Reviewing a minibinder against an EAL domain-containing protein

The binder covers a surface near the N-terminus of its target, an EAL domain-containing protein from Caldanaerobius. The site includes a strand with exposed backbone, a helical stretch rich in aromatic side chains, and a neighboring loop. The 69-residue binder meets it with one helix and three strands. Every structure and outcome here is a computed prediction, and none rests on a binding measurement.

Target sequence: MLNTLFVNILPSTLLNKNFIRWWDNHIDLPVPIVLELSEIEPIANWSALKYIVSELHHRGVKIAIDDMGTGYSSLRHWCDLNPDFVKLDGYYINDLTKDSRKQRVIKSLLNLFENNADLIAEKIETQDELHVIKDLGVKYAQGYILGRPAPLKCIIKNLKGDCLDKQAQIL

Starting binder sequence: MREYRVITIRELKELLRRSIEGDILILSANLRFEPKDDDGDVVILDVKIVYPDGEEYYVRVVIYINSDQ

Co-folded model of the target and the binder:
Amino acid sequence: MLNTLFVNILPSTLLNKNFIRWWDNHIDLPVPIVLELSEIEPIANWSALKYIVSELHHRGVKIAIDDMGTGYSSLRHWCDLNPDFVKLDGYYINDLTKDSRKQRVIKSLLNLFENNADLIAEKIETQDELHVIKDLGVKYAQGYILGRPAPLKCIIKNLKGDCLDKQAQIL
Amino acid sequence: MREYRVITIRELKELLRRSIEGDILILSANLRFEPKDDDGDVVILDVKIVYPDGEEYYVRVVIYINSDQ
Repeated sequence: MLNTLFVNILPSTLLNKNFIRWWDNHIDLPVPIVLELSEIEPIANWSALKYIVSELHHRGVKIAIDDMGTGYSSLRHWCDLNPDFVKLDGYYINDLTKDSRKQRVIKSLLNLFENNADLIAEKIETQDELHVIKDLGVKYAQGYILGRPAPLKCIIKNLKGDCLDKQAQIL
Repeated sequence: MREYRVITIRELKELLRRSIEGDILILSANLRFEPKDDDGDVVILDVKIVYPDGEEYYVRVVIYINSDQ
């Protein structure tokens, strides 16, 4: 997980008629790739998008839905695209330690996605937020405290503690 | 305004290998198709990297797409 490259991409980019051929001809990177589907535009052609996502899955590429709960993101994206990850918008993390409604939403999403998609909590700014996220059962987190510039020793420790079932992983 | 250093895909592969070894951290990446005035569409991959001293660095890979086939 720590060595995985998360790449933001628009639905319209995935729907470009040359995208899969371009991908096959140019993408040979030494890390696993997750494509994060951006939520800033509506999906014009669901059938075509479902097909492209299926083709990417066959190529070992994983898919994430970005910014769940804002913009054009919806439960339909989860139902129709079968993503590997769902990224929770930072709104739900902000002041999380003091907000029981946000905690309840996260818990409910964890139950909904159980065994289908993994939830990623982003924009973690404090140790207290990280504690609450871990206590709720979220396996993956990203944020300033986790991925901000820090002494190399701290960064390397987090990166090399990768793929462990027992602790939150840094993305 | 951010300055992106344009690099090759080979250079990006080397940066990714350094990230695997823990020498650098990759914070974000974005891939998009853009029209260009001269020759049609290009693919742009932008990557934000942090070096051991905490300095942030922005790199861009540009790949031109031929649209005739």

Each variant is compared with the parent, the best design up to that point. Mutations are always in the binder, and target residues are labelled as such.

The first variant is K13->N + L25->T. K13, on the binder's helix, lies against target D28, L29 and P30, forming a salt bridge and a backbone-directed hydrogen bond with D28. L25, on the first strand, rests on target I155. My read is a probable loss in predicted affinity. The binder shifts, N13 keeps the hydrogen bond but lacks the salt bridge, and T25 only grazes target A150. Losing either the charge pair or the hydrophobic contact could be responsible.

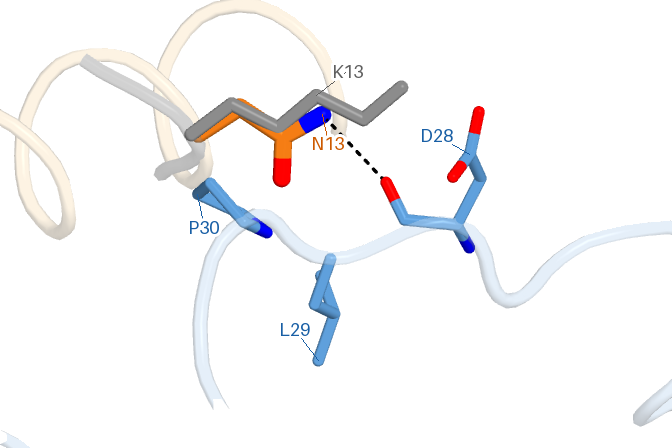
K13->N beside target D28, L29 and P30, with the old side chain gray, the new one orange and target residues blue. Each close-up shows one of several predicted models, with close polar atoms joined by dashes; only those that persist from model to model count as bonds in the text.

In L12->F + L31->T, helix residue L12 only brushes target L29. L31, on the first strand, pairs its backbone with target N8 and sets its side chain against target I9 and W22. Predicted affinity is severely compromised. No reliable bound arrangement emerges. Threonine may be too short and polar for that hydrophobic patch, though the bulkier F12 could also contribute.

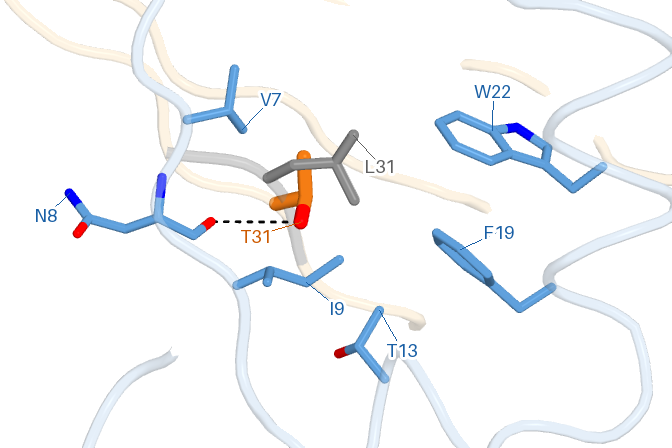
L31->T with target V7, N8, I9, T13, F19 and W22.

N30->S alters a first-strand residue in faint contact with target V7 and N8. Seemingly, the variant's modelled affinity is about the same as the parent's. S30 settles against target N8 and the binder moves, without a clear benefit. Either small polar side chain appears acceptable, and the parent stays.

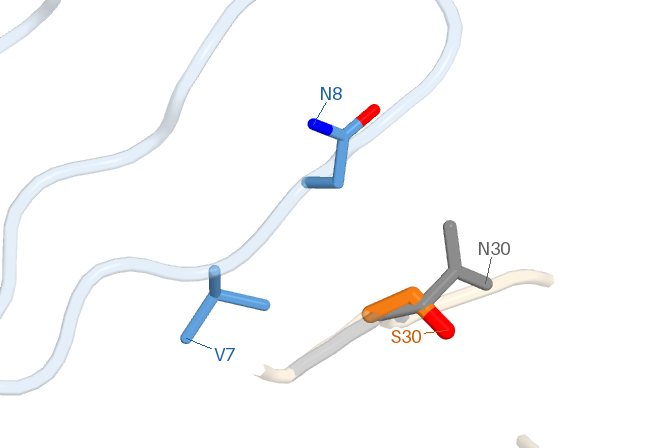
N30->S next to target V7 and N8.

L45->Y replaces a second-strand leucine that just reaches target V7. I read this as a likely drop in computed affinity. Y45 meets target W22 and I27, and binder L25 picks up target L152. These added contacts do not explain the decline, although the larger ring may disturb the binder's own packing.

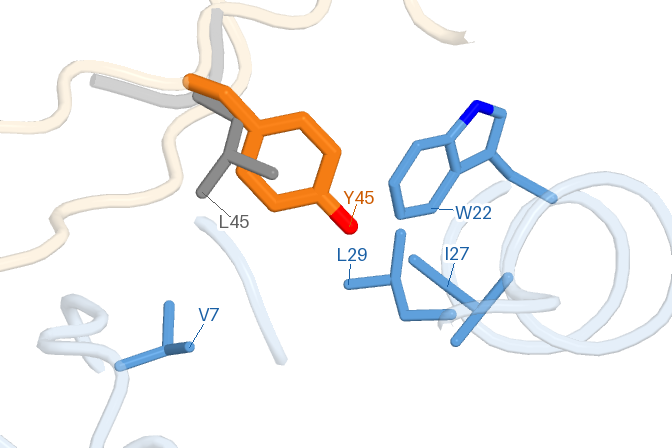
L45->Y among target V7, W22, I27 and L29.

D41->E lengthens a second-strand side chain that skims target N16. Predicted affinity is improved, and this variant becomes the parent. E41 hydrogen-bonds to target N16 and N18, while the backbone of binder Q69 gains a hydrogen bond to target R21. The charge is unchanged, so the extra methylene probably helps by bringing the carboxylate within reach of both asparagines.

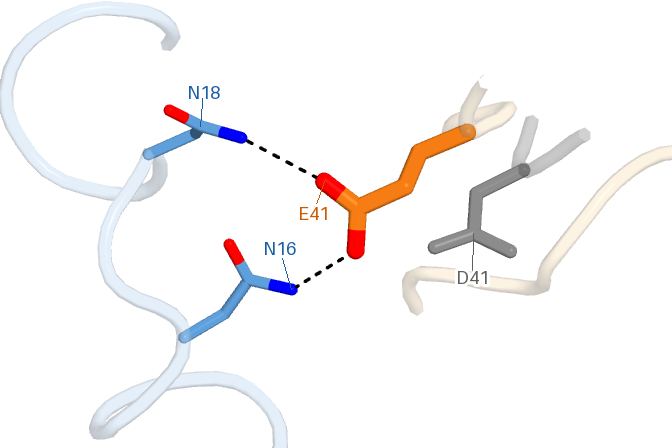
D41->E with target N16 and N18.

I49->V trims a second-strand residue with no lasting target contact. The variant's expected affinity appears to match the parent's. V49 also stays clear of the target, and both branched side chains suit a strand. The mutation is not kept.

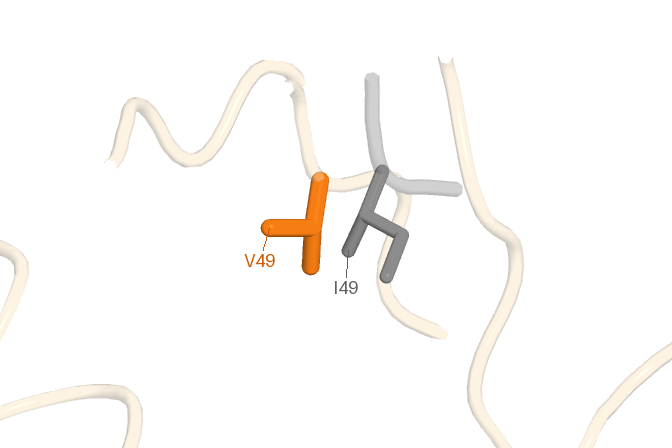
I49->V, with no target residue near enough to draw.

R17->L + L45->P changes a helix residue lying against target P30 and the leucine at the fringe of target V7. My reading is a large loss in predicted affinity. The complex can no longer be modelled with confidence. Proline is the likelier cause, since it lacks the backbone NH used in strand pairing, but neither mutation is tested alone.

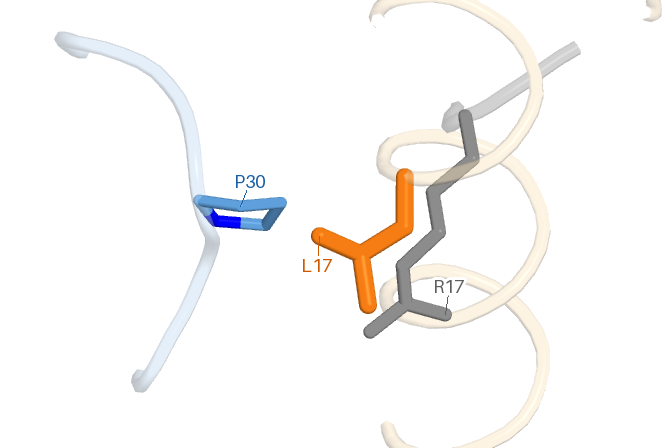
R17->L beside target P30.

L12->A + I20->H alters the helix where L12 brushes target L29 and I20 sits against target N3 and V31. Modelled affinity is compromised. A12 loses steady contact, while H20 keeps the same partners. The binder shifts and its V50 reaches target P149, but K13 and L16 leave target P30, and K13 loses its hydrogen bond to target D28. A smaller side chain at 12 or a more polar one at 20 may unseat the helix.

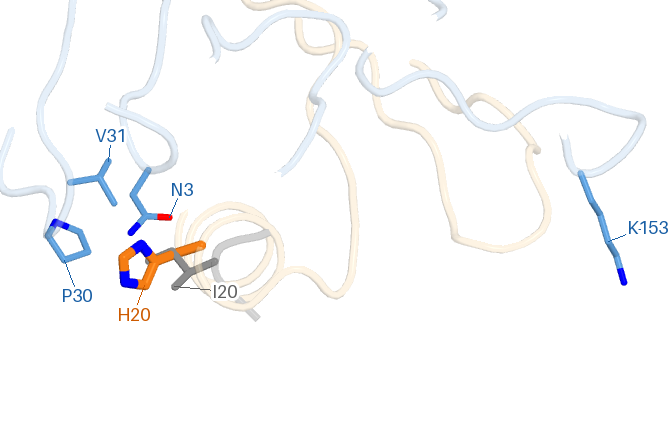
I20->H with target N3, P30, V31 and K153.

In S19->A + I63->T, helix residue S19 lightly touches target N3, and I63, on the third strand, lies against target W22 and H26. The variant's predicted affinity seems higher, so both mutations carry forward. A19 remains peripheral, while T63 hydrogen-bonds to target W22 and stays against H26. Binder L31 gains contact with target I9 and binder I65 with target N18, although K13 leaves target L29. Threonine adds a hydroxyl while keeping a strand-friendly branched shape, and alanine favors a helix, so either could help.

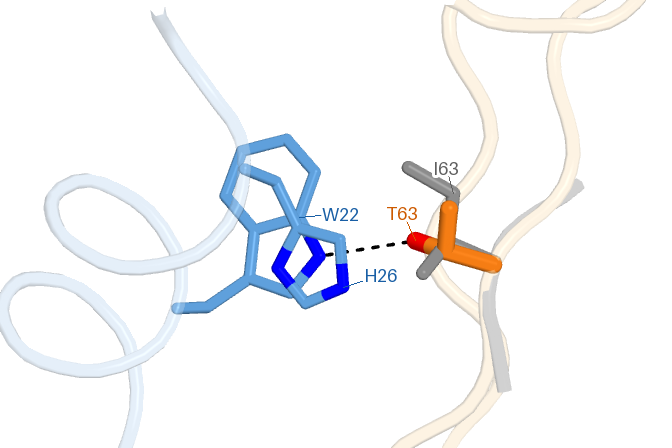
I63->T against target W22 and H26.

R17->E + I26->L reverses the charge beside target P30 and changes a first-strand residue that grazes target L5 and L171. Here I see a probable gain in computed affinity, and the pair enters the parent. E17 still rests on target P30, while L26 has no steady contact. The binder repositions, bringing its L27 against target N3, T4 and L5, and K13 gives up its hydrogen bond to the backbone of target D28. Better seating of the first strand may explain the gain, which cannot be assigned to either mutation.

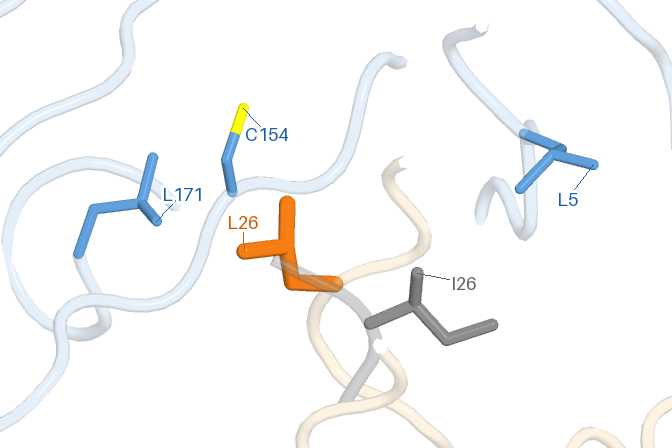
I26->L near target L5, C154 and L171.

I9->M + N30->S changes a binder helix residue now touching target H26, along with the asparagine near target V7 and N8. Predicted affinity is essentially unaltered. M9 spreads across target W22, H26 and I27, and S30 stays marginal. Meanwhile binder L27 loses its backbone pairing with target F6, and L31 leaves target I9 and W23. The gains and losses may cancel, and the parent stands.

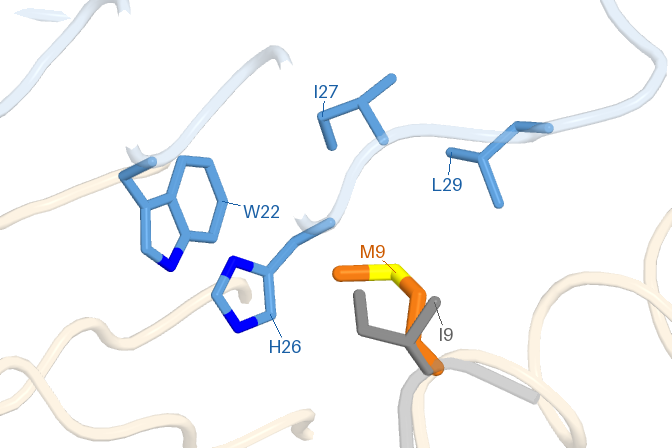
I9->M with target W22, H26, I27 and L29.

In I20->L + S28->E, I20 contacts target N3, P30 and V31, while first-strand S28 skirts target L5 and F6. Modelled affinity looks level with the parent's. Both replacements keep those contacts, and binder L25 meets target I155. Leucine preserves the hydrophobic character at 20, and position 28 seems too lightly engaged for a charge to matter. Neither is retained.

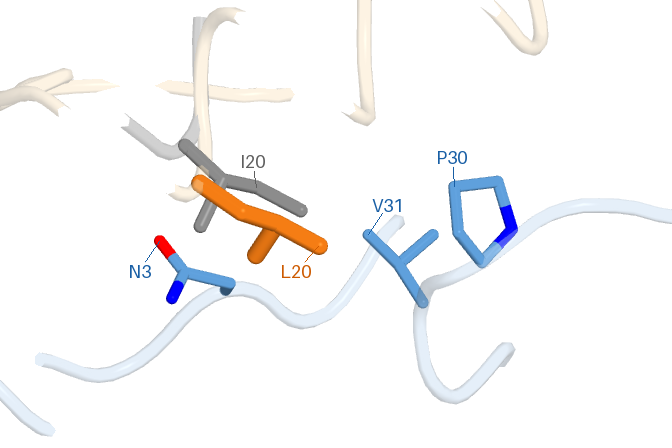
L20, from I20->L, beside target N3, P30 and V31.

L25->Y + L31->Y replaces two leucines. L25 has no steady target contact in this parent, whereas L31 pairs with target N8 and nestles among target I9, W22 and W23. My read is a steep fall in predicted affinity. No dependable complex is obtained. Tyrosine may be too bulky and polar for the space at 31, though Y25 could affect the fold.

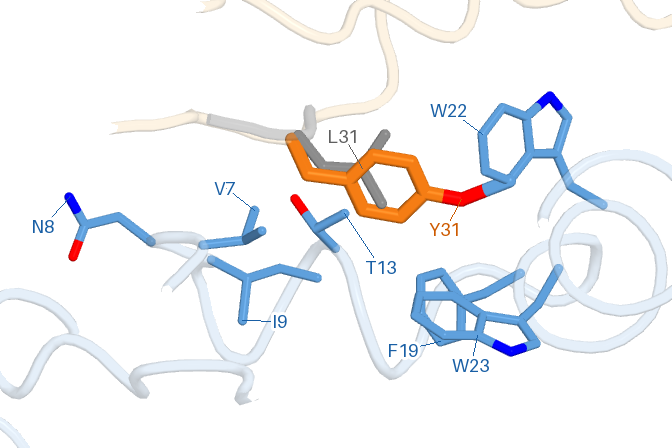
L31->Y amid target V7, N8, I9, T13, F19, W22 and W23.

I20->L alone revisits the contact with target N3, P30 and V31. Expected affinity is effectively unaltered. L20 touches the same residues, suggesting that the exact branching matters little here. The parent keeps isoleucine.

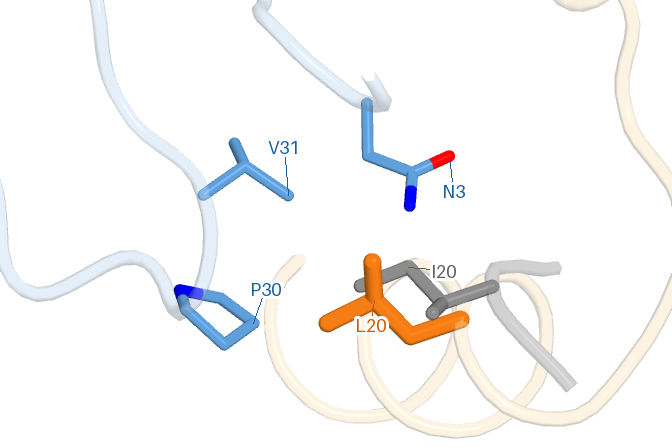
I20->L with target N3, P30 and V31, the old binder overlaid on the new pose.

K13->Y + L31->H replaces the lysine that bridges to target D28 and touches P30, plus the leucine against target I9, W22 and W23. The variant's predicted affinity appears far lower. Its placement on the target is uncertain. Tyrosine cannot form the salt bridge, and histidine brings polar atoms into a hydrophobic patch. Threonine, tyrosine and histidine at 31 all accompany large predicted losses, which points to a preference for leucine, although each comes with another mutation.

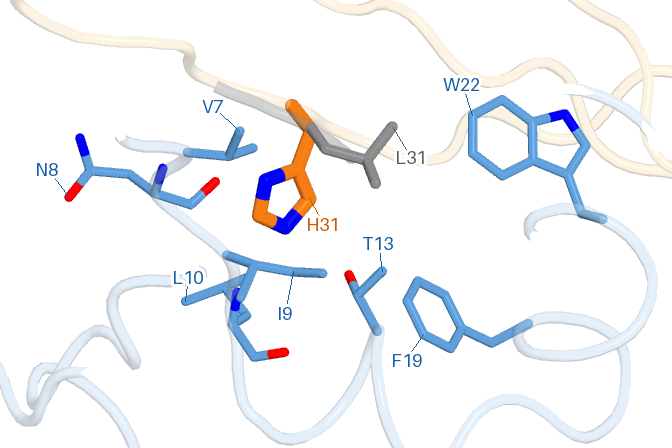
L31->H, overlaid on the parent's pose, with target V7, N8, I9, L10, T13, F19 and W22.

In F33->L + G54->R, first-strand F33 spans target T13, N16, N18, F19 and W22, while third-strand G54 makes no lasting contact. I find probably no real difference in computed affinity. L33 keeps only target T13 and N16, but the binder shifts, L31 reaches target F19 and R54 meets target R148. Binder L27 loses its pairing with target F6, L31 leaves target W23, and E41 loses its bond to target N18. The ring seems dispensable in this combination, perhaps because the new contacts compensate. The parent is unchanged.

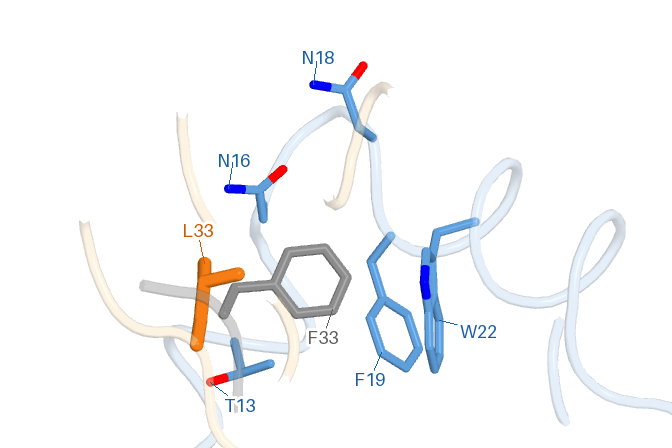
F33->L with target T13, N16, N18, F19 and W22.

A29->E + F33->R changes that same phenylalanine and a first-strand alanine, which lies against target L5 and V7 and pairs its backbone with target F6 and N8. Predicted affinity is heavily compromised. The variant has no convincing bound structure. Both mutations put large charged groups against partly or wholly nonpolar surfaces, where shedding water is probably costly.

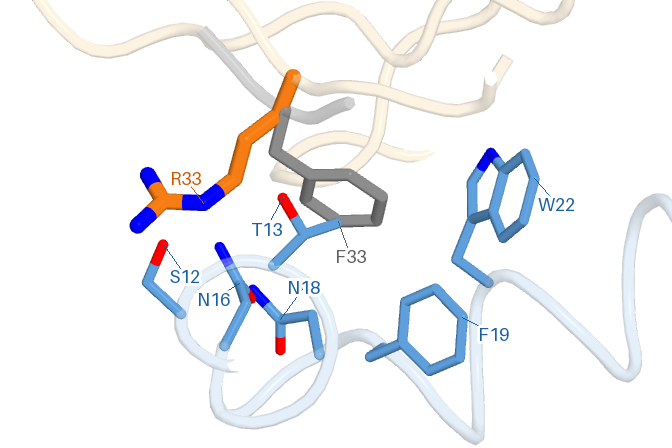
F33->R near target S12, T13, N16, N18, F19 and W22.

A29->M + P52->I enlarges the alanine against target L5 and V7 and replaces a loop proline with no steady target contact. Modelled affinity seems much lower than the parent's. M29 keeps its side-chain partners and its bonds to target N8, but the binder shifts. Both M29 and binder L27 lose backbone pairing with target F6, and L27 leaves target N3 and T4. Together with the glutamate result, this suggests that a long side chain at 29 pries the strands apart, though losing P52 could also matter.

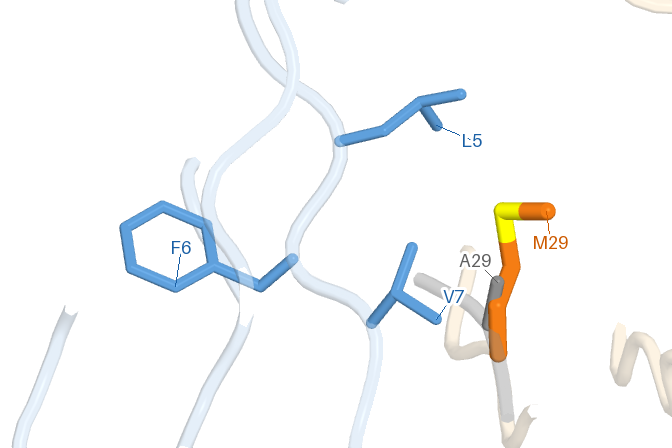
A29->M against target L5, F6 and V7.

V43->A + I65->V shortens a second-strand residue on target W22 and a third-strand residue on target N18 and W22. My read is little or no change in predicted affinity. Both smaller side chains keep their partners, although binder K13 loosens against target D28 and L27 leaves target N3 and T4. These positions apparently tolerate less bulk, and the parent is retained.

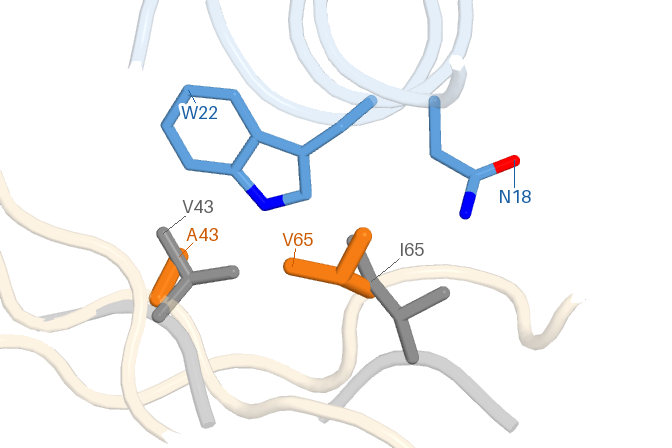
V43->A + I65->V beside target N18 and W22.

The best design overall carries R17->E + S19->A + I26->L + D41->E + I63->T. It is predicted to bind far better than the starting design, with a confidently modelled interface.

Final binder sequence: MREYRVITIRELKELLERAIEGDILLLSANLRFEPKDDDGEVVILDVKIVYPDGEEYYVRVVTYINSDQ

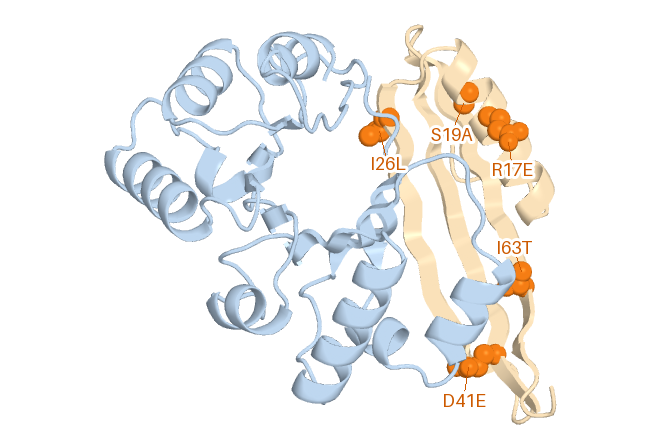
The whole final complex, with the target pale blue, the binder pale orange and side chains that differ from the start as orange spheres.

The predictions favor a binder whose first strand pairs with target F6 and N8 through positions 27, 29 and 31. They favor a small alanine at 29, leucine at 31 against target I9, W22 and W23, and a hydrophobic side chain at 33. Around target W22, modest nonpolar residues suffice at 43 and 65, and threonine at 63 offers a hydrogen bond. Glutamate at 41, reaching target N16 and N18, is the one predicted gain traced to a single mutation. On the helix, the favored arrangement has lysine at 13 opposite target D28, leucines at 12 and 16 against target L29, and isoleucine or leucine at 20 against target P30 and V31.

The predictions disfavor tyrosine at 45 and, on evidence from paired mutations, proline at 45, long side chains at 29, polar or aromatic replacements at 31, and arginine at 33. Extra contacts alone do not reliably raise predicted affinity. The favored designs keep the strands paired and the hydrophobic patch covered, with polar groups placed where they can reach a partner.